# Antibody Fv recognition of a DUF35 domain-containing protein

The site on this DUF35 domain-containing protein from Erysipelotrichaceae posed a mixed chemical problem. Nonpolar side chains lay among backbone groups, arginines and glutamates, so an antibody Fv had to cover greasy surface while accommodating polar and charged neighbours.

Target sequence, possibly one domain of the protein: MKRYTKNNHPVQKCHATVIGTSEQSYTPVPGYEPSRPLYEIQFETPDGPISFEVSRFAFPLLESGMKGELVWQGPDIISFEPWIQ

Starting Fv: VH: QVQLVQSGAEVKKPGSSVKVSCKASGGRFIYYFFHWVRQAPGQGLEWIGRILPINGGTNYNQKFKGRATITADKSTSTAYMELSSLRSEDTAVYYCARMWLWDDSYSIYWGQGTLVTVSS VL: QIQLTQSPSSLSASVGDRVTITCSASSSVSYLYWYQQKPGKAPKAWIYYGSNLYSGVPSRFSGSGSGTDYTLTISSLQPEDFATYYCQQSDSLPYTFGGGTKVEIK

All structures and shifts in binding were computed, and none was checked by experiment. Binder residues are marked HC (heavy chain) or LC (light chain) and numbered sequentially along each chain; unmarked residues belong to the target. Each step modified the best design so far, called the template.

## The heavy-chain loops

Step 1 put phenylalanine in place of HC Trp102, asparagine in place of HC Asp103 and glutamate in place of HC Asp104, all in CDR-H3. The tryptophan had made a backbone hydrogen bond with Ser55 and lain against Ala58, Leu62, Ile78, Ser79 and Phe80. HC Asp103 had grazed Ser55, while HC Asp104 had paired with Arg56 and touched Phe57.

The binder bearing these changes was predicted to outperform the starting design and became the template. The phenylalanine kept all but the Leu62 contact, the asparagine grazed Ser55 and Ile77, and the glutamate added packing against Arg56 to the salt bridge. Longer reach or reduced negative charge may have helped, but no change was isolated.

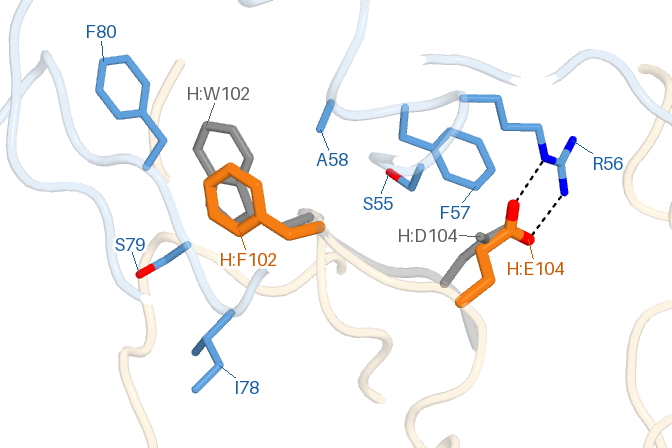
Phenylalanine in place of HC Trp102 and glutamate in place of HC Asp104, near Ser55, Arg56 and Phe80, with old side chains gray, new ones orange and target residues blue. Only one of the repeated predictions is pictured each time, with dashes for its possible hydrogen bonds; the text counts only contacts that most of the models share.

Step 2 put threonine in place of HC Tyr31, which had rested against Glu81 and Trp83. The variant's predicted affinity came out about even with the template's, and the change was not kept. Threonine touched Ser79 while HC Ile30 took up Glu81, perhaps compensating for the missing ring.

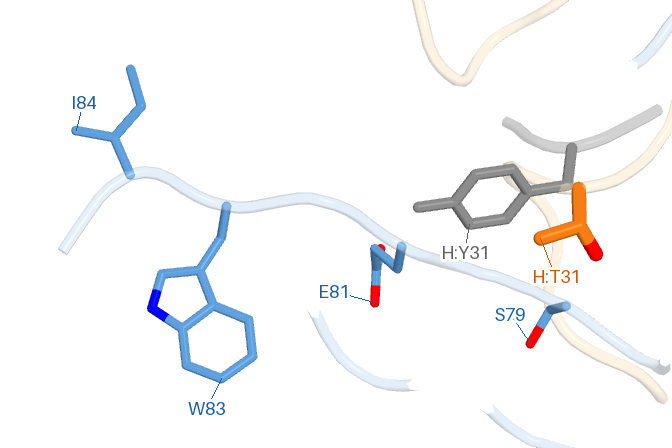
Threonine in place of HC Tyr31, with Ser79, Glu81 and Trp83.

Step 3 combined aspartate in place of HC Tyr31, tyrosine in place of HC Ile54 and serine in place of HC Phe102. The first two original residues had both touched Trp83, and the phenylalanine had occupied the patch around Ala58 and Phe80. With these changes, affinity was predicted to fall sharply. No reliable binding arrangement emerged; loss of the phenylalanine's nonpolar surface was one plausible cause.

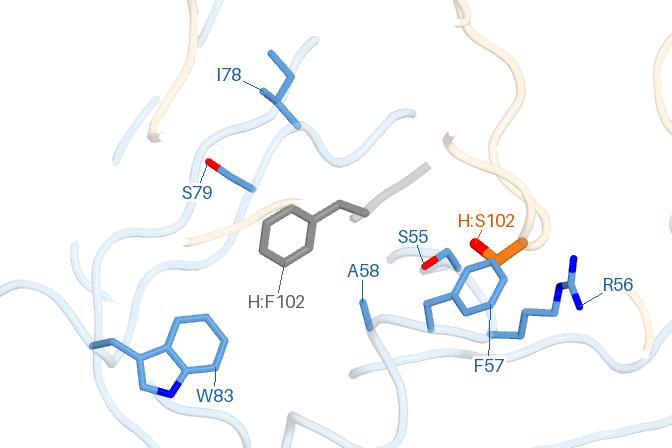
Serine in place of HC Phe102, overlaid on the template's pose, with Ser55, Ala58 and Ile78.

## CDR-H3 and the light chain's arginine contacts

Step 4 put leucine in place of HC Arg28, valine in place of HC Leu101 and phenylalanine in place of LC Tyr31. The old arginine had paired with Glu81, the leucine had covered Phe57, Ala58 and Leu61, and the tyrosine had lain against Arg36 and Arg56. This binder was predicted to underperform the template by a wide margin. The salt bridge disappeared and valine no longer reached Ala58 or Leu61, whereas phenylalanine still met both arginines. The heavy-chain losses therefore seemed the likelier causes.

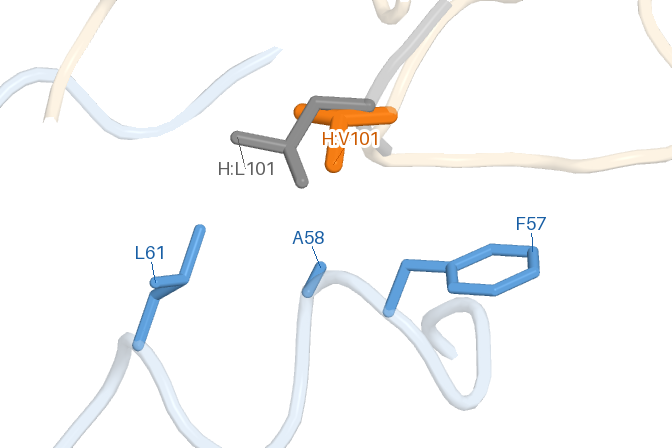
Valine in place of HC Leu101, with Phe57, Ala58 and Leu61.

Step 5 put threonine in place of HC Phe102 at the Ala58 patch, phenylalanine in place of HC Tyr106, which had hydrogen-bonded to Lys6, and aspartate in place of LC Tyr31 beside the arginines. Computed affinity came out far behind the template's. The complex could not be modelled reliably, although removing aromatic rings from two contact areas could have accounted for the decline.

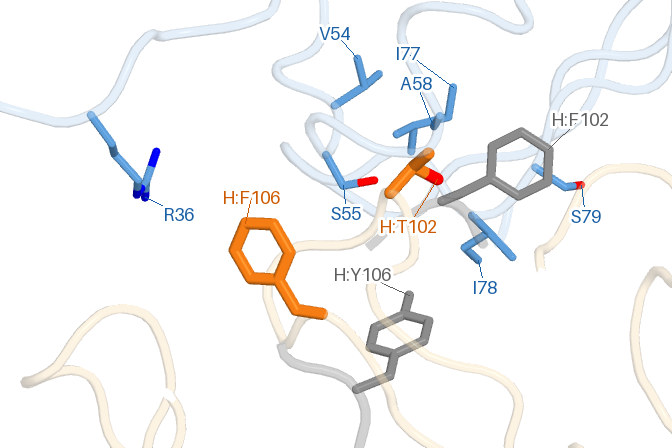
Threonine in place of HC Phe102 and phenylalanine in place of HC Tyr106, with Ser55, Ala58, Ile77 and Ile78.

Step 6 restored tryptophan in place of HC Phe102, whose ring had touched Ala58, Ile78, Ser79 and Phe80. Affinity was predicted to hold roughly steady, and phenylalanine stayed. Tryptophan kept those contacts and regained Leu62, while LC Ser30 lost its hydrogen bond to Arg36. Either ring apparently suited the patch, suggesting that the gain in step 1 came from HC position 103, 104 or both.

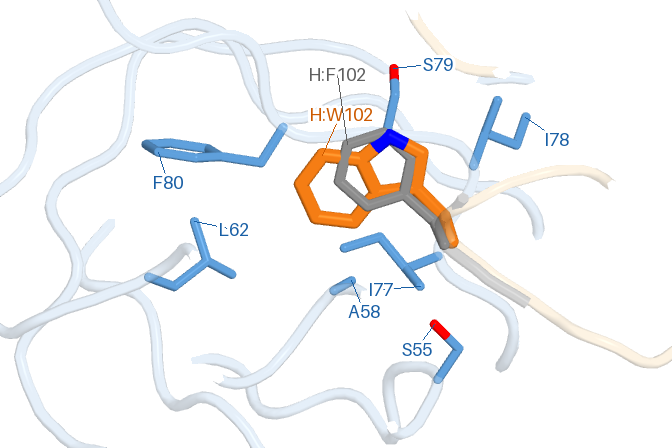
Tryptophan in place of HC Phe102, with Ala58, Leu62 and Phe80.

Step 7 introduced only aspartate in place of LC Tyr31, the ring against Arg36 and Arg56. The resulting binder was predicted to underperform the template greatly. Aspartate formed a salt bridge with Arg56, but HC Glu104 lost its own, and Arg36 lost both the ring and its bond to LC Ser30. The new charge seemed merely to displace an existing partner while sacrificing packing.

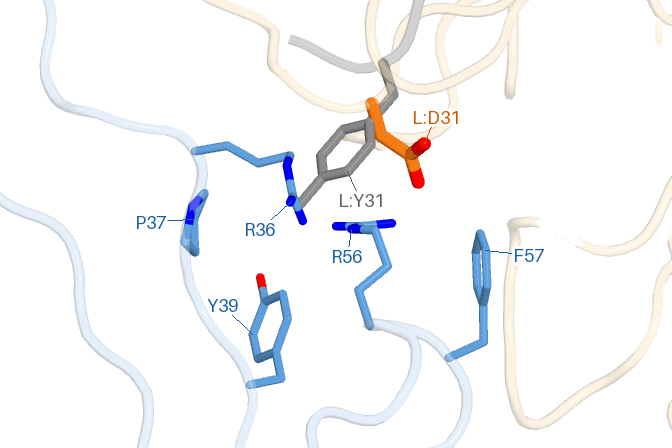
Aspartate in place of LC Tyr31, with Arg36 and Arg56.

Step 8 put glutamine in place of the same LC Tyr31. Set against the template, predicted affinity came out behind. Glutamine touched Arg56 but not Arg36, and the LC Ser30 bond was again lost. The HC Glu104 salt bridge survived, possibly explaining why the penalty was milder than with aspartate. Both results suggested that a broad ring suited these arginines better than a smaller polar group.

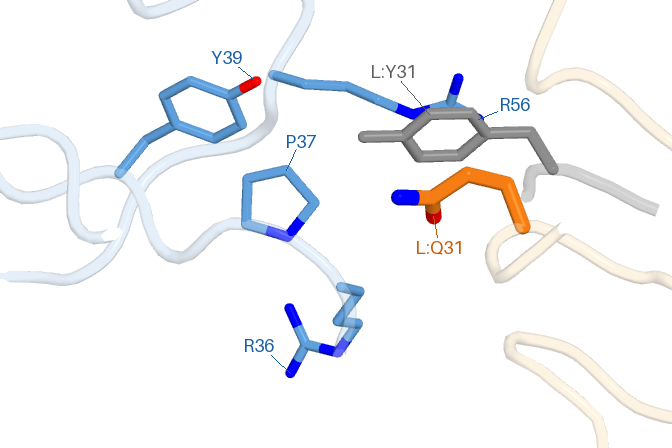
Glutamine in place of LC Tyr31, with Arg36, Pro37 and Arg56.

Step 9 paired serine in place of HC Phe102, at the Ala58 patch, with glutamate in place of LC Asp91, which had only brushed Arg56. With this pair, affinity was expected to drop steeply. No dependable pose was obtained. Because the light-chain change was conservative and peripheral, the missing ring was the more probable cause.

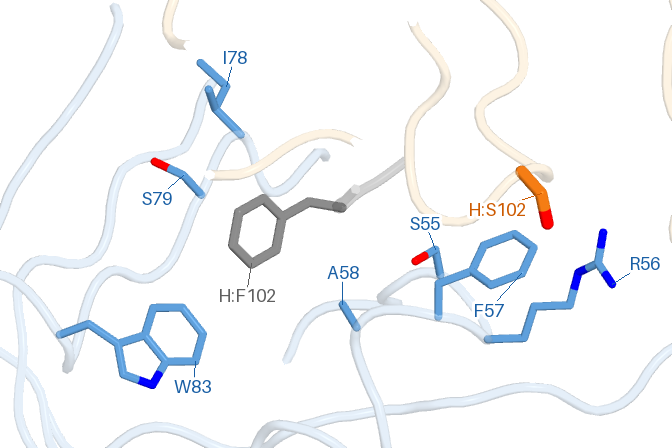
Serine in place of HC Phe102, superimposed on the template's pose, with Ala58, Ile78 and Ser79.

Step 10 put asparagine in place of HC Phe102 at the same patch, and phenylalanine in place of LC Tyr49, which had leaned on Arg36. This binder was predicted to perform far below the template. Its position on the target was uncertain, as with every small polar replacement at HC position 102, though none was tested alone.

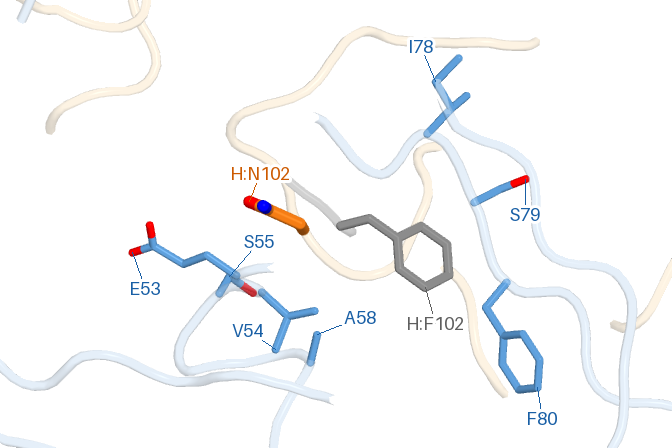
Asparagine in place of HC Phe102, with Ser55, Ala58 and Phe80.

## CDR-H1 and the surface around Phe57

Step 11 put asparagine in place of HC Tyr31, the neighbour of Glu81 and Trp83. Modelled affinity came out about level with the template's, so tyrosine remained. Asparagine only skimmed Ser79, but HC Ile30 reached Glu81 and HC Phe102 added Val54 and Ile77. As with threonine, other contacts appeared able to stand in for this ring.

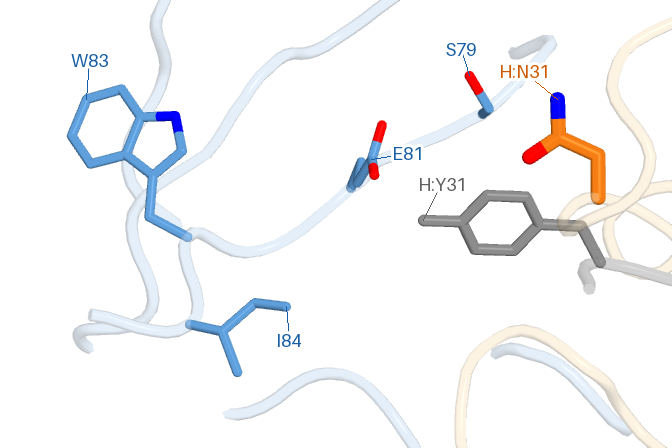
Asparagine in place of HC Tyr31, with Ser79, Glu81 and Trp83.

Step 12 put glutamine in place of HC Met99, aspartate in place of HC Glu104 and proline in place of HC Tyr106. The methionine and glutamate had both touched Phe57, the glutamate had paired with Arg56, and the tyrosine had bonded to Lys6. With these changes, affinity was predicted to fall substantially. Contact with Phe57 became marginal, and the links to Arg56 and Lys6 vanished. Aspartate had managed that salt bridge in the starting design, so its shorter length was probably not the whole explanation; proline may have distorted the loop.

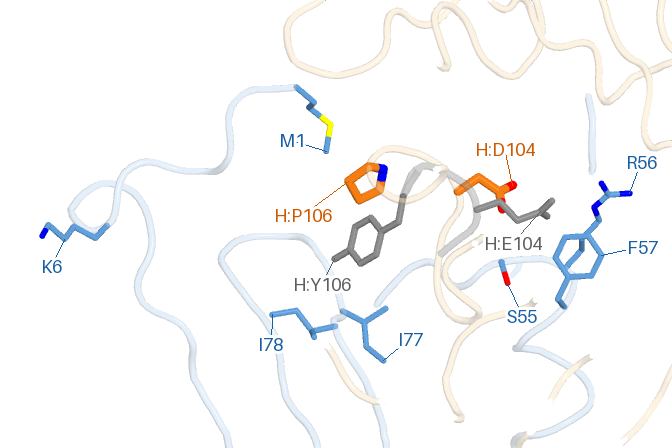
Aspartate in place of HC Glu104 and proline in place of HC Tyr106, with Lys6, Arg56 and Phe57.

Step 13 put tryptophan in place of HC Leu101, which had covered Phe57, Ala58 and Leu61, and methionine in place of HC Asn103, which had grazed Ser55 and Ile77. The binder bearing both was predicted to underperform the template severely. Tryptophan missed Phe57, methionine only brushed Ser55, and HC Trp100 and HC Phe102 lost their hold on Ile78. The added bulk may have shifted the loop, although the two changes were not separated.

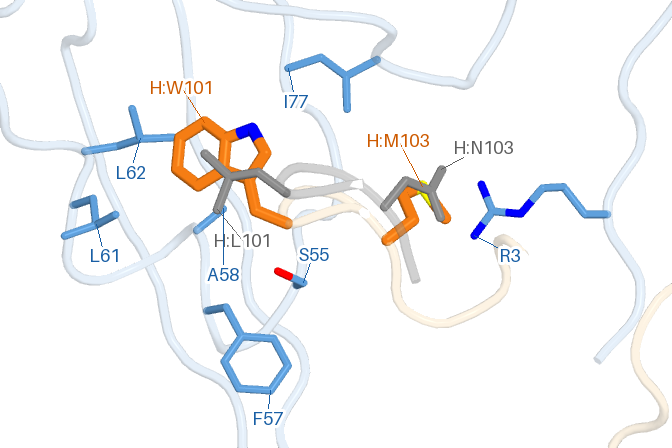
Tryptophan in place of HC Leu101 and methionine in place of HC Asn103, with Ser55, Phe57 and Leu61.

Step 14 put phenylalanine in place of LC Tyr95, which had made only glancing contact with Phe57. Predicted affinity came out ahead, and the variant became the template. The new ring had no consistent target contact. Elsewhere, HC Tyr31 traded Glu81 for Ser79 and a hydrogen bond to the Phe80 backbone, HC Phe102 traded Ile78 for Ile77, and HC Trp100 lost its hydrogen bond to Ile78. These exchanges did not clearly explain the gain.

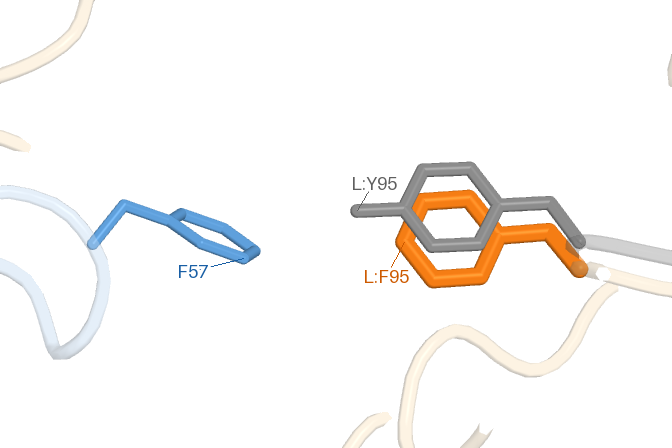
Phenylalanine in place of LC Tyr95, with Phe57.

## Contacts along Ile77 to Pro82

Step 15 put serine in place of HC Ile30, which had lacked a persistent target contact, and asparagine in place of HC Trp100, which had rested against Ile78. With both changes, affinity was predicted to rise, and both entered the template. Asparagine hydrogen-bonded to the Ile78 backbone, while serine remained unengaged. HC Arg28 gained a salt bridge with Glu69 but also approached the like-charged Lys13. HC Tyr31 returned to Glu81 from Ser79 and Phe80, and HC Tyr106 lost its Lys6 bond. A compact amide satisfying the target's backbone may have helped, but neither change could be credited alone.

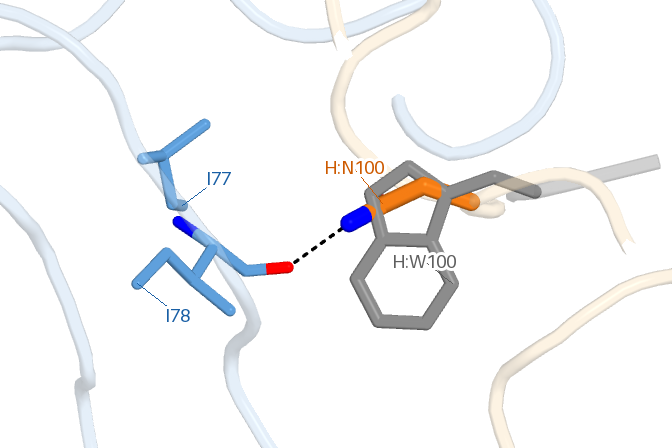
Asparagine in place of HC Trp100, with Ile77 and Ile78.

Step 16 put phenylalanine in place of HC Tyr31, isoleucine in place of HC Phe102 and arginine in place of LC Tyr49. The old residues had touched, respectively, Glu81 and Pro82, the Ala58 patch including Leu62, and Arg36. This binder was predicted to fall far short of the template. The new phenylalanine broadened its contacts, but isoleucine missed Leu62, the arginine brought positive charge next to Arg36, and HC Leu101 and HC Glu104 lost Leu61 and Phe57, respectively. Repulsion and disturbed CDR-H3 packing were both plausible causes.

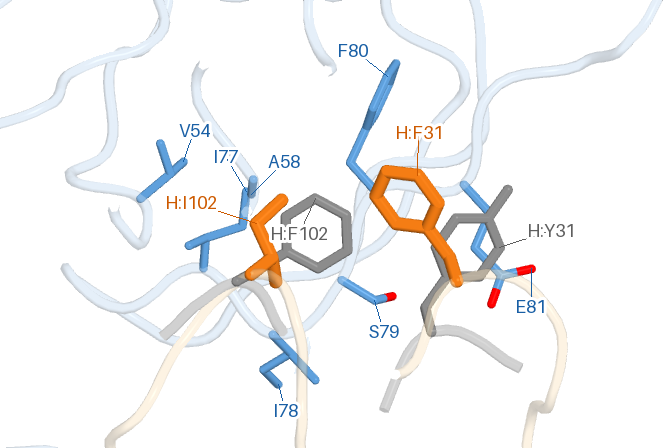
Isoleucine in place of HC Phe102 and phenylalanine in place of HC Tyr31, with Ala58, Phe80 and Glu81.

## The whole interface

The best design was the template from step 15, predicted to bind far better than the starting Fv, with a confidently modelled interface. It carried HC Ser30, HC Asn100, HC Phe102, HC Asn103, HC Glu104 and LC Phe95.

Final Fv: VH: QVQLVQSGAEVKKPGSSVKVSCKASGGRFSYYFFHWVRQAPGQGLEWIGRILPINGGTNYNQKFKGRATITADKSTSTAYMELSSLRSEDTAVYYCARMNLFNESYSIYWGQGTLVTVSS VL: QIQLTQSPSSLSASVGDRVTITCSASSSVSYLYWYQQKPGKAPKAWIYYGSNLYSGVPSRFSGSGSGTDYTLTISSLQPEDFATYYCQQSDSLPFTFGGGTKVEIK

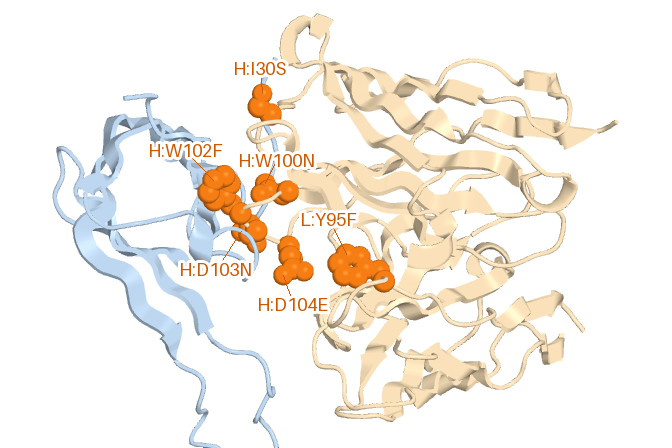
The final complex, with the target pale blue, the binder pale orange and side chains that differ from the start as orange spheres.

The predictions favored an interface centred on CDR-H3, with leucine at HC 101 against Phe57, Ala58 and Leu61, phenylalanine or tryptophan at HC 102, and both backbones bonded to Ser55. The preferred loop also had methionine at HC 99 against Phe57, asparagines at HC 100 and HC 103 bonded to the Ile78 and Ile77 backbones, and glutamate at HC 104 paired with Arg56, though this evidence came from combined changes. Around it, the models favored tyrosine at LC 31 against Arg36 and Arg56 and phenylalanine at LC 95, and retained HC Arg28 beside the target's glutamates. HC 31 tolerated smaller neutral residues.

The predictions argued directly against aspartate or glutamine at LC 31. Less directly, they argued against small polar residues at HC 102, resizing HC Leu101, proline at HC 106 and positive charge beside Arg36.